The target is a KaiC domain-containing protein from unclassified Theionarchaea.

Target sequence: MYQSEKGNLFIALLQVHYMQYFKTGIKGFDIIMDKGLPDRTTIILHGPPGTGIRVFGQQFVYSGLQLGAHCIYFTSERSSGEIIDDMKFYEWDVEKYVEKKQLTFIDAYTTRYEKSYSQDLDIFKELVWDVGASNQLRLALGKHLEQMAGQKGTEVRCMIDSLSSLFRTENPEDVIDLFEIIQMDAKKYGGIYLFILDKGVHDERLVNTLLYLADGIFDFSTRERGSELEHVMRVQKLKNMIFSTKLIPYIISKEGVVVETTERII

Starting nanobody, numbered sequentially along the chain: QVQLVESGGGLVQPGGSLRLSCAASGFNMINNVMIWVRQAPGKGPEWIAYIADDKVIHRDDSTKGRFTISRDNAKNTLYLQMTSLKPEDTALYYCARLDFSQPASTYRGPGTQVTVSS

Co-folded model of the target and the binder:
Amino acid sequence: MYQSEKGNLFIALLQVHYMQYFKTGIKGFDIIMDKGLPDRTTIILHGPPGTGIRVFGQQFVYSGLQLGAHCIYFTSERSSGEIIDDMKFYEWDVEKYVEKKQLTFIDAYTTRYEKSYSQDLDIFKELVWDVGASNQLRLALGKHLEQMAGQKGTEVRCMIDSLSSLFRTENPEDVIDLFEIIQMDAKKYGGIYLFILDKGVHDERLVNTLLYLADGIFDFSTRERGSELEHVMRVQKLKNMIFSTKLIPYIISKEGVVVETTERII
Amino acid sequence: QVQLVESGGGLVQPGGSLRLSCAASGFNMINNVMIWVRQAPGKGPEWIAYIADDKVIHRDDSTKGRFTISRDNAKNTLYLQMTSLKPEDTALYYCARLDFSQPASTYRGPGTQVTVSS
Repeated sequence: MYQSEKGNLFIALLQVHYMQYFKTGIKGFDIIMDKGLPDRTTIILHGPPGTGIRVFGQQFVYSGLQLGAHCIYFTSERSSGEIIDDMKFYEWDVEKYVEKKQLTFIDAYTTRYEKSYSQDLDIFKELVWDVGASNQLRLALGKHLEQMAGQKGTEVRCMIDSLSSLFRTENPEDVIDLFEIIQMDAKKYGGIYLFILDKGVHDERLVNTLLYLADGIFDFSTRERGSELEHVMRVQKLKNMIFSTKLIPYIISKEGVVVETTERII
Repeated sequence: QVQLVESGGGLVQPGGSLRLSCAASGFNMINNVMIWVRQAPGKGPEWIAYIADDKVIHRDDSTKGRFTISRDNAKNTLYLQMTSLKPEDTALYYCARLDFSQPASTYRGPGTQVTVSS
């Protein structure tokens, strides 16, 4: 028992010594998170509509692509074409990265909701509905990560848009199992994995289970500042990093999410 | 060139057994999600079971205890072992390689006919 615990501590210390950190590429955020974000990490972006949590995740992906990262984007309530169009609003042109296979979409929306005139595609549509979006994500992501494992040193960024959509259409137990499988994949293959979780729409026990399991939690909200509403975020949890729990003001502009490094003057 | 060729179909009496084979060429089956599908006369196609990462998923319990999907990676061949066959199992059976990232890129074989009749 003592040697087993000593061996486990040694393995954990080796993992910490070889831990890599990646700058997000989000203006102002990297100043606050001096080292960037730790590799092999699952992070829940938790916030209500209008707080820019999806913009934050899309910006993280785009900045990663510019830095040479391999990116994977899961979408279940919108087509990949719609996501690409949304990103174009911020002048984030990702089509070239899709063409060279640096960005891979796992598009669970198109296969479920677009009409098909092919019997083979109709079988896929039935299969995708019966298998569920959670299993579609698990299988497609796992295959892609295994293929990338032969390309050592490649940073991975994954966006899951969204856990909330999965909970609306899938058995909650299957979605929790998926989350844990992706955590194991993150530890095995590396990468930084962002998961969108909408506030106020899910059972509280379910939400609390996810927030407990996650390696990181970025909480998005608003606060009153005089007669204005101000966007704020907080790092509530982040394993393998010392972090501030202060509220971090940010704006959403044509450049995406911009974290302010100086407080506003009244 | 990617090909899938099914074999092992034929006429069998109710209660009988058949083993269907699906030989793959042009890709390694071990790195892919493989599925058996059947299509009865005048009906739409119906998937039966798939295998991914050595995990087997059945569509429902109607075939789960009677049909077994497996693969032999050394022979690059997918199998469907069918037992306790019923007349309602009469169909064209074919295998396919699935791509959950791009479902429209699925490859399938021409199929093998199974007829369960006295």

However plausible they look, the structures and binding effects here are computed predictions, not measurements.

Which way does predicted affinity move with R59K in the nanobody?

Prediction: Nowhere; it stays about level. This CDR2 mutation trades one positive side chain for another. Neither version settles reliably on the target, so there are no contacts to compare, and the starting sequence remains the working design.

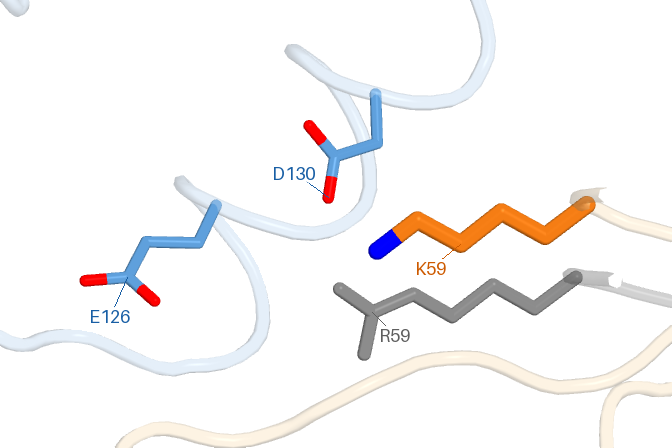
R59K with target E126 and D130, showing the old side chain in gray, the new one in orange and the target's residues in blue. Only one of the repeated predictions is pictured each time, with dashes for its possible hydrogen bonds; the text goes by what most predictions agree on, which may be fewer bonds.

In which direction does D99F push modelled binding?

Prediction: Downward. An aromatic ring replaces a negative charge in CDR3. The nanobody's placement is still uncertain, so contacts cannot explain the drop. D99 stays.

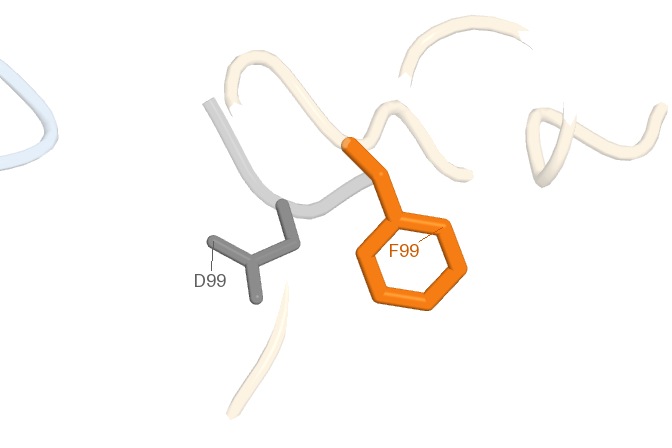
D99F, with no target residue near enough to draw.

Is F100L likely to strengthen binding?

Prediction: Yes, and by a lot. The nanobody now takes up a well-defined position. In CDR3, L100 rests against target Q136, L139 and A140, with a backbone hydrogen bond to Q136. Leucine may fit this helical surface where the bulkier ring could not. F100L enters the working design.

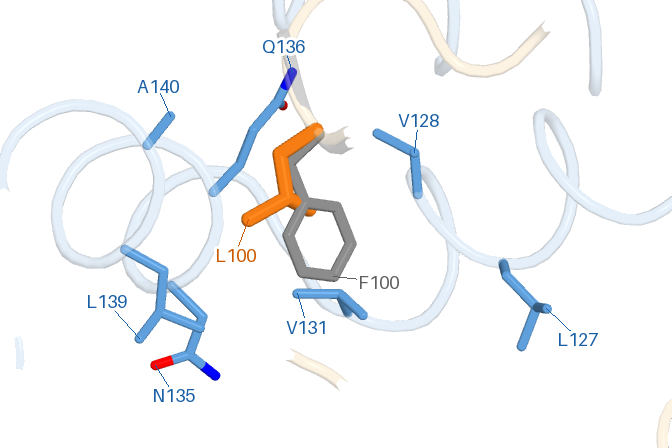
F100L among target L127, V128, V131, N135, Q136, L139 and A140.

Which way does predicted affinity move with S101N+T106N?

Prediction: Sharply downward. In CDR3, S101 only grazes the target, whereas N101 contacts target I106 and hydrogen-bonds to Q136. Binder position 106 meets target F124 either way. The whole nanobody shifts, gaining framework contacts while its I35 loses target F124 and L127, and its V37 loses I123. That rearrangement may cost more than the new bond offers, though neither mutation can be singled out. Both are dropped.

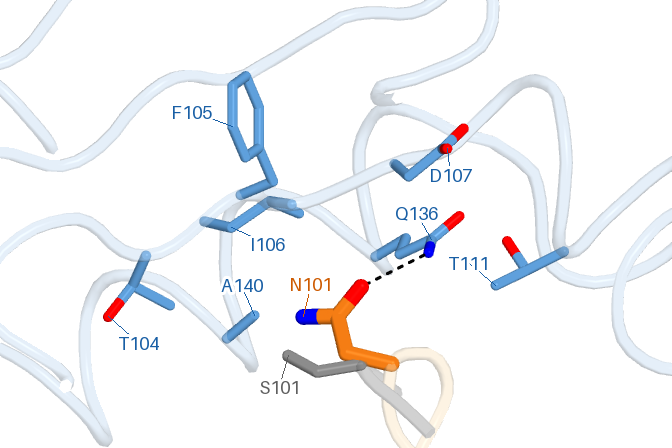
S101N near target T104, F105, I106, Q136 and A140.

In which direction does N31W push modelled binding?

Prediction: Strongly upward. N31 in CDR1 offers just a hydrogen bond to target E146. Tryptophan also bonds there, and spreads across target R138, L139, G142, K143 and E146. Glycine's missing side chain probably leaves room for the broad ring. The nanobody repositions too, and its D99 gains a salt bridge to target K143, while its R97 no longer sits near that like charge. N31W is kept.

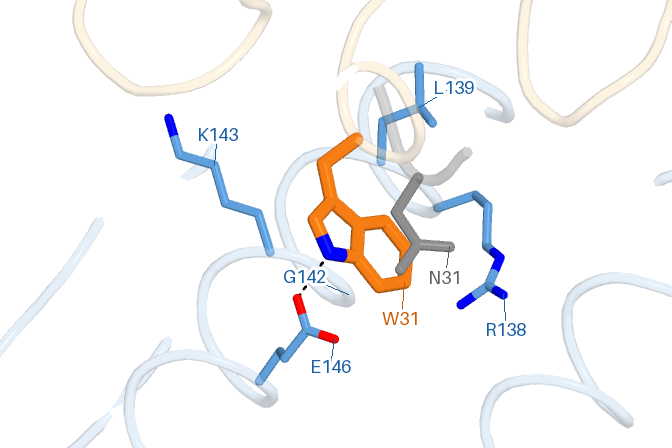
N31W against target R138, L139, G142, K143 and E146.

Is I30S+I57K likely to strengthen binding?

Prediction: No, it is probably neutral. CDR1 position 30 only skims target L139 as either residue. In CDR2, K57 turns a marginal contact with target D130 into a salt bridge. Such bridges can yield little when water competes for the charges, or the two mutations may offset each other. The working design is unchanged.

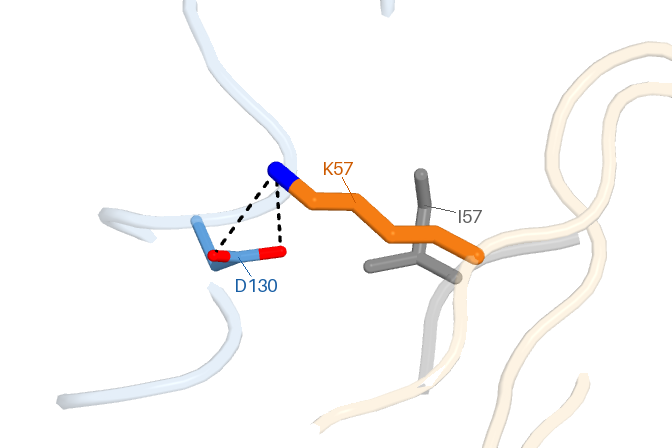
I57K beside target D130.

Which way does predicted affinity move with A104P?

Prediction: It stays put. A104 in CDR3 touches target F124, while proline touches T111 instead. Binder I35 and A96 pick up F124 as L98 lets go of it, which looks like an even exchange. A104 remains.

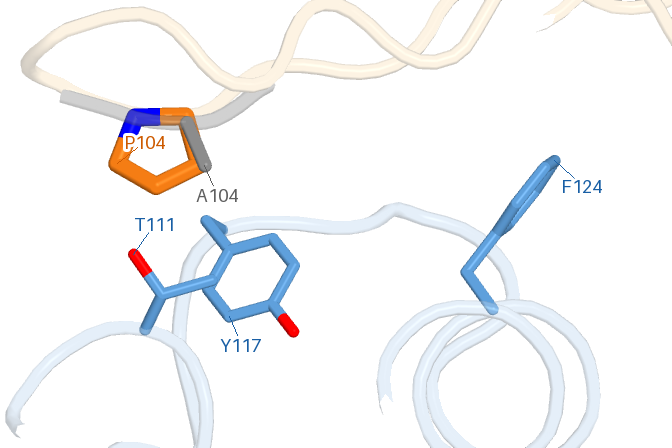
A104P with target T111, Y117 and F124.

In which direction does I57K+Q102F push modelled binding?

Prediction: Upward. K57 again forms a salt bridge with target D130. In CDR3, Q102 hardly reaches target F105 and D107, but F102 lies against D107, T110 and Y117. Since the earlier pair containing I57K is neutral, the added aromatic surface seems the likelier cause, though neither mutation is tested alone. Both join the working design.

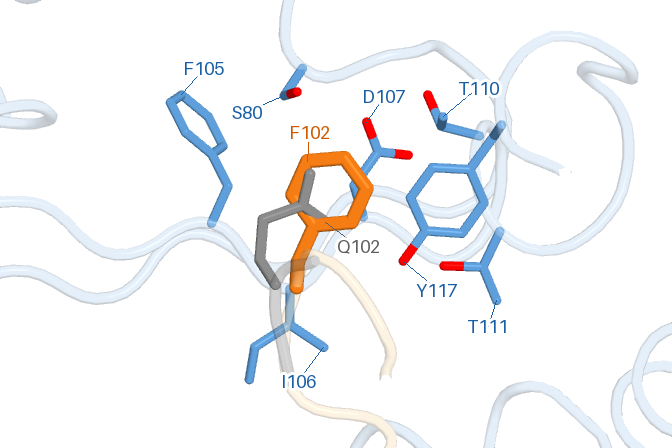
Q102F near target F105, D107, T110 and Y117.

Is D99F likely to strengthen binding in this working design?

Prediction: No, it probably weakens it. Phenylalanine can lean on target K143 but cannot reproduce aspartate's salt bridge to it. Binder F102 and P103 also lose target Y117, and binder Y50 loses its packing against D130. The missing charge pair is a plausible cause, and D99 is retained.

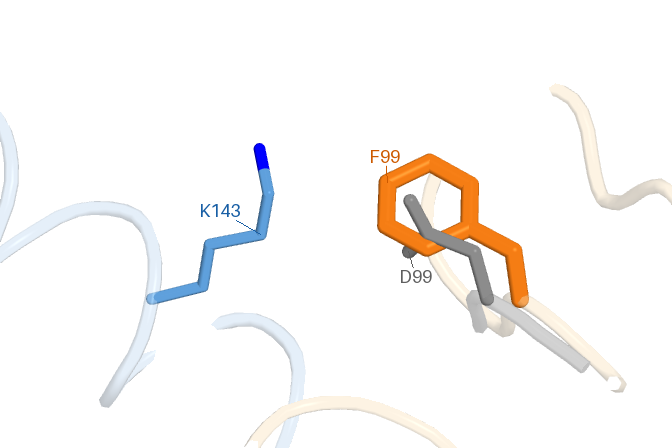
D99F beside target K143.

Which way does predicted affinity move with R59K now?

Prediction: Essentially nowhere. Arginine and lysine each make a salt bridge to target E126, suggesting that either positive side chain serves. The working design keeps R59.

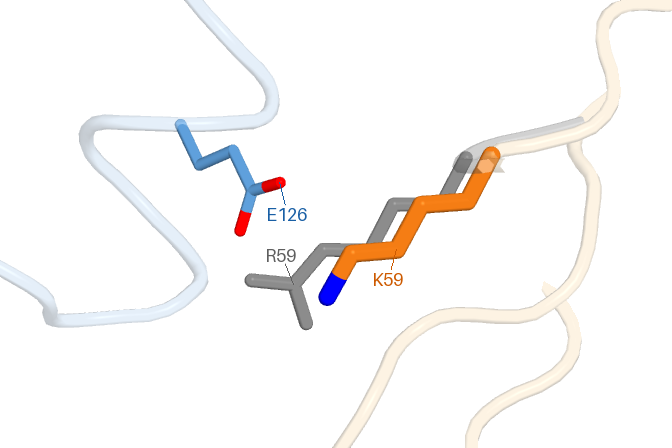
R59K beside target E126.

In which direction does A96M+P103M push modelled binding?

Prediction: Neither up nor down. In CDR3, A96 has no lasting target contact and M96 makes only glancing ones. P103 sits against target Y117, whereas M103 reaches D107 and T110, with backbone hydrogen bonds to T111 and Q136. Its neighbours add backbone bonds too, but binder F102 loses target T110 and Y117. Gains and losses appear to cancel, and neither mutation is kept.

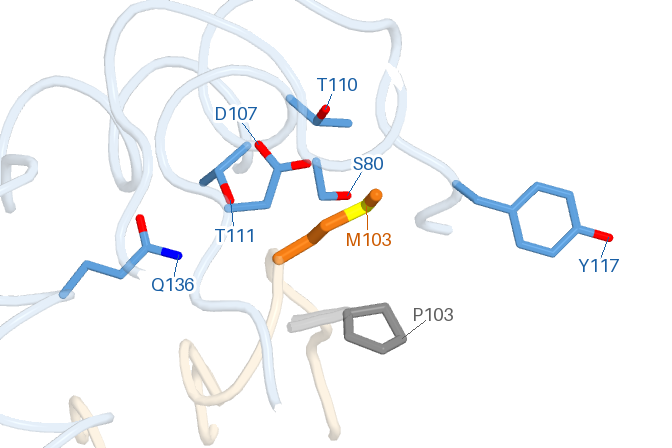
P103M among target D107, T110, T111, Y117 and Q136.

Is I35M+Y50L likely to strengthen binding?

Prediction: No, weaker binding is expected. In CDR1, M35 keeps target L127 and adds F124. In CDR2, Y50 covers target L127, D130 and V131 and hydrogen-bonds to D130's side chain and backbone; leucine merely brushes L127 and V131. The salt bridge from binder K57 disappears as well. Losing tyrosine's ring and hydroxyl is a reasonable explanation, but the pairing leaves it unproven. Both mutations are set aside.

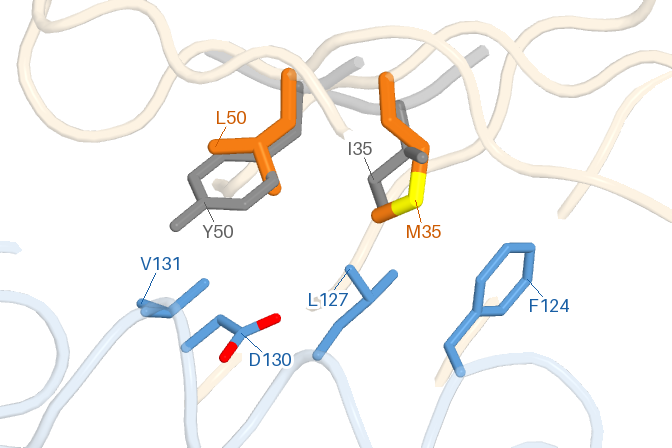
I35M+Y50L with target F124, L127, D130 and V131.

Which way does predicted affinity move with L100I?

Prediction: Downward. Isoleucine still touches target Q136 and adds V131, but lacks leucine's backbone hydrogen bond to Q136. Despite some new contacts elsewhere, binder D99 loses its salt bridge and F102 loses target D107. Branching closer to the backbone may nudge CDR3 out of position. L100 stays.

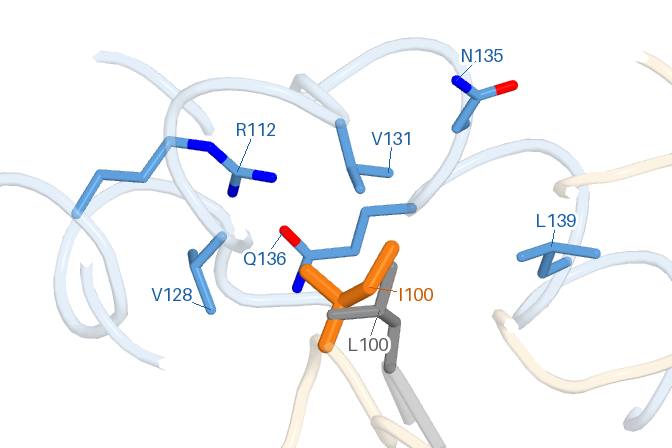
L100I near target V128, V131, N135, Q136 and L139.

In which direction does I35L+A52V push modelled binding?

Prediction: Nowhere in particular. Binder position 35 meets target L127 as either isomer. In CDR2, V52 keeps alanine's contact with target N135 and adds L139, but binder W31 gives up L139, and Y50 and F102 each lose some packing. Contact seems to be redistributed with no net benefit, so the working design stands.

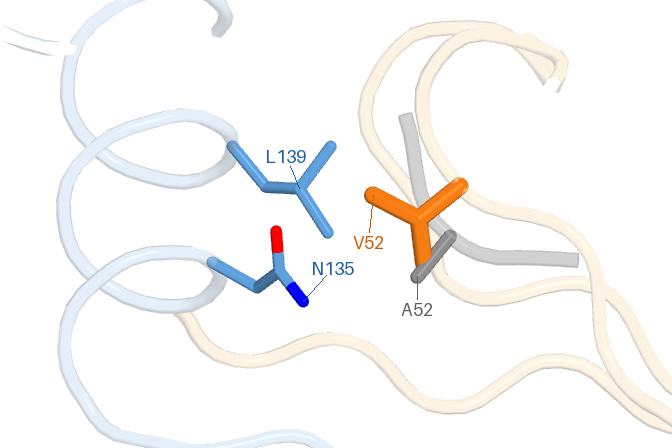
A52V beside target N135 and L139.

Is A104P likely to strengthen binding with K57 and F102 in place?

Prediction: No, it probably makes little difference. Alanine and proline now both rest on target Y117, and the more rigid residue brings no evident advantage. A104 is retained.

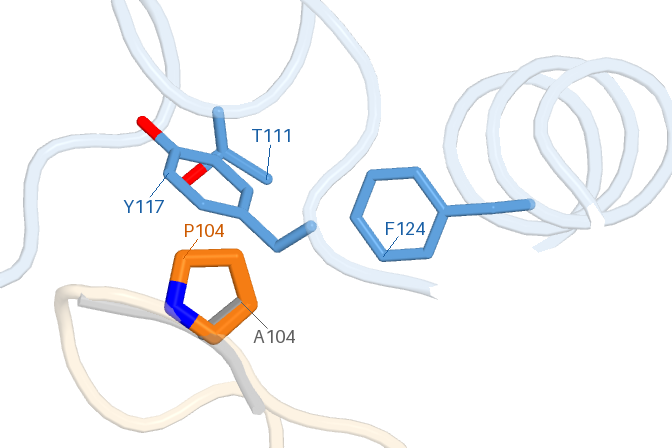
A104P near target T111, Y117 and F124.

The best design in the series carries N31W+I57K+F100L+Q102F. It has a confidently modelled interface and is predicted to bind far better than the start.

Final sequence: QVQLVESGGGLVQPGGSLRLSCAASGFNMIWNVMIWVRQAPGKGPEWIAYIADDKVKHRDDSTKGRFTISRDNAKNTLYLQMTSLKPEDTALYYCARLDLSFPASTYRGPGTQVTVSS

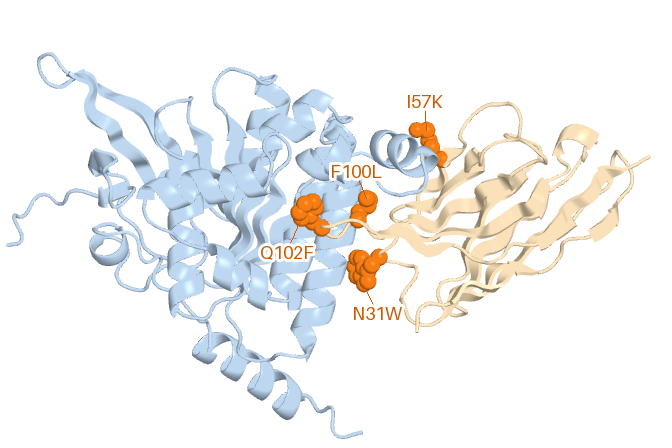
The whole final complex, with the target pale blue, the nanobody pale orange and the side chains that differ from the start as orange spheres.

The predictions most clearly favor leucine at binder position 100, against target Q136, and tryptophan at 31, across the target helix from R138 to E146. They also support aromatic rings at binder 50, by target D130, and 102, by target Y117, although that evidence comes from paired mutations. Binder V33, I35, V37, P45, W47, L98 and T106 cover the target's hydrophobic I123, F124, L127, V128 and V131.

Around this packing, the modelled interface pairs opposite charges: acidic binder D53 and D99 face target R138 and K143, while basic binder K57 and R59 face D130 and E126. Lysine does about as well at 59, and the benefit of K57 alone is uncertain.

The predictions argue against phenylalanine or isoleucine at binder position 100, phenylalanine at 99, and the pairs S101N+T106N and I35M+Y50L. They favor side chains that add contact while preserving the hydrogen bonds and salt bridges already in place.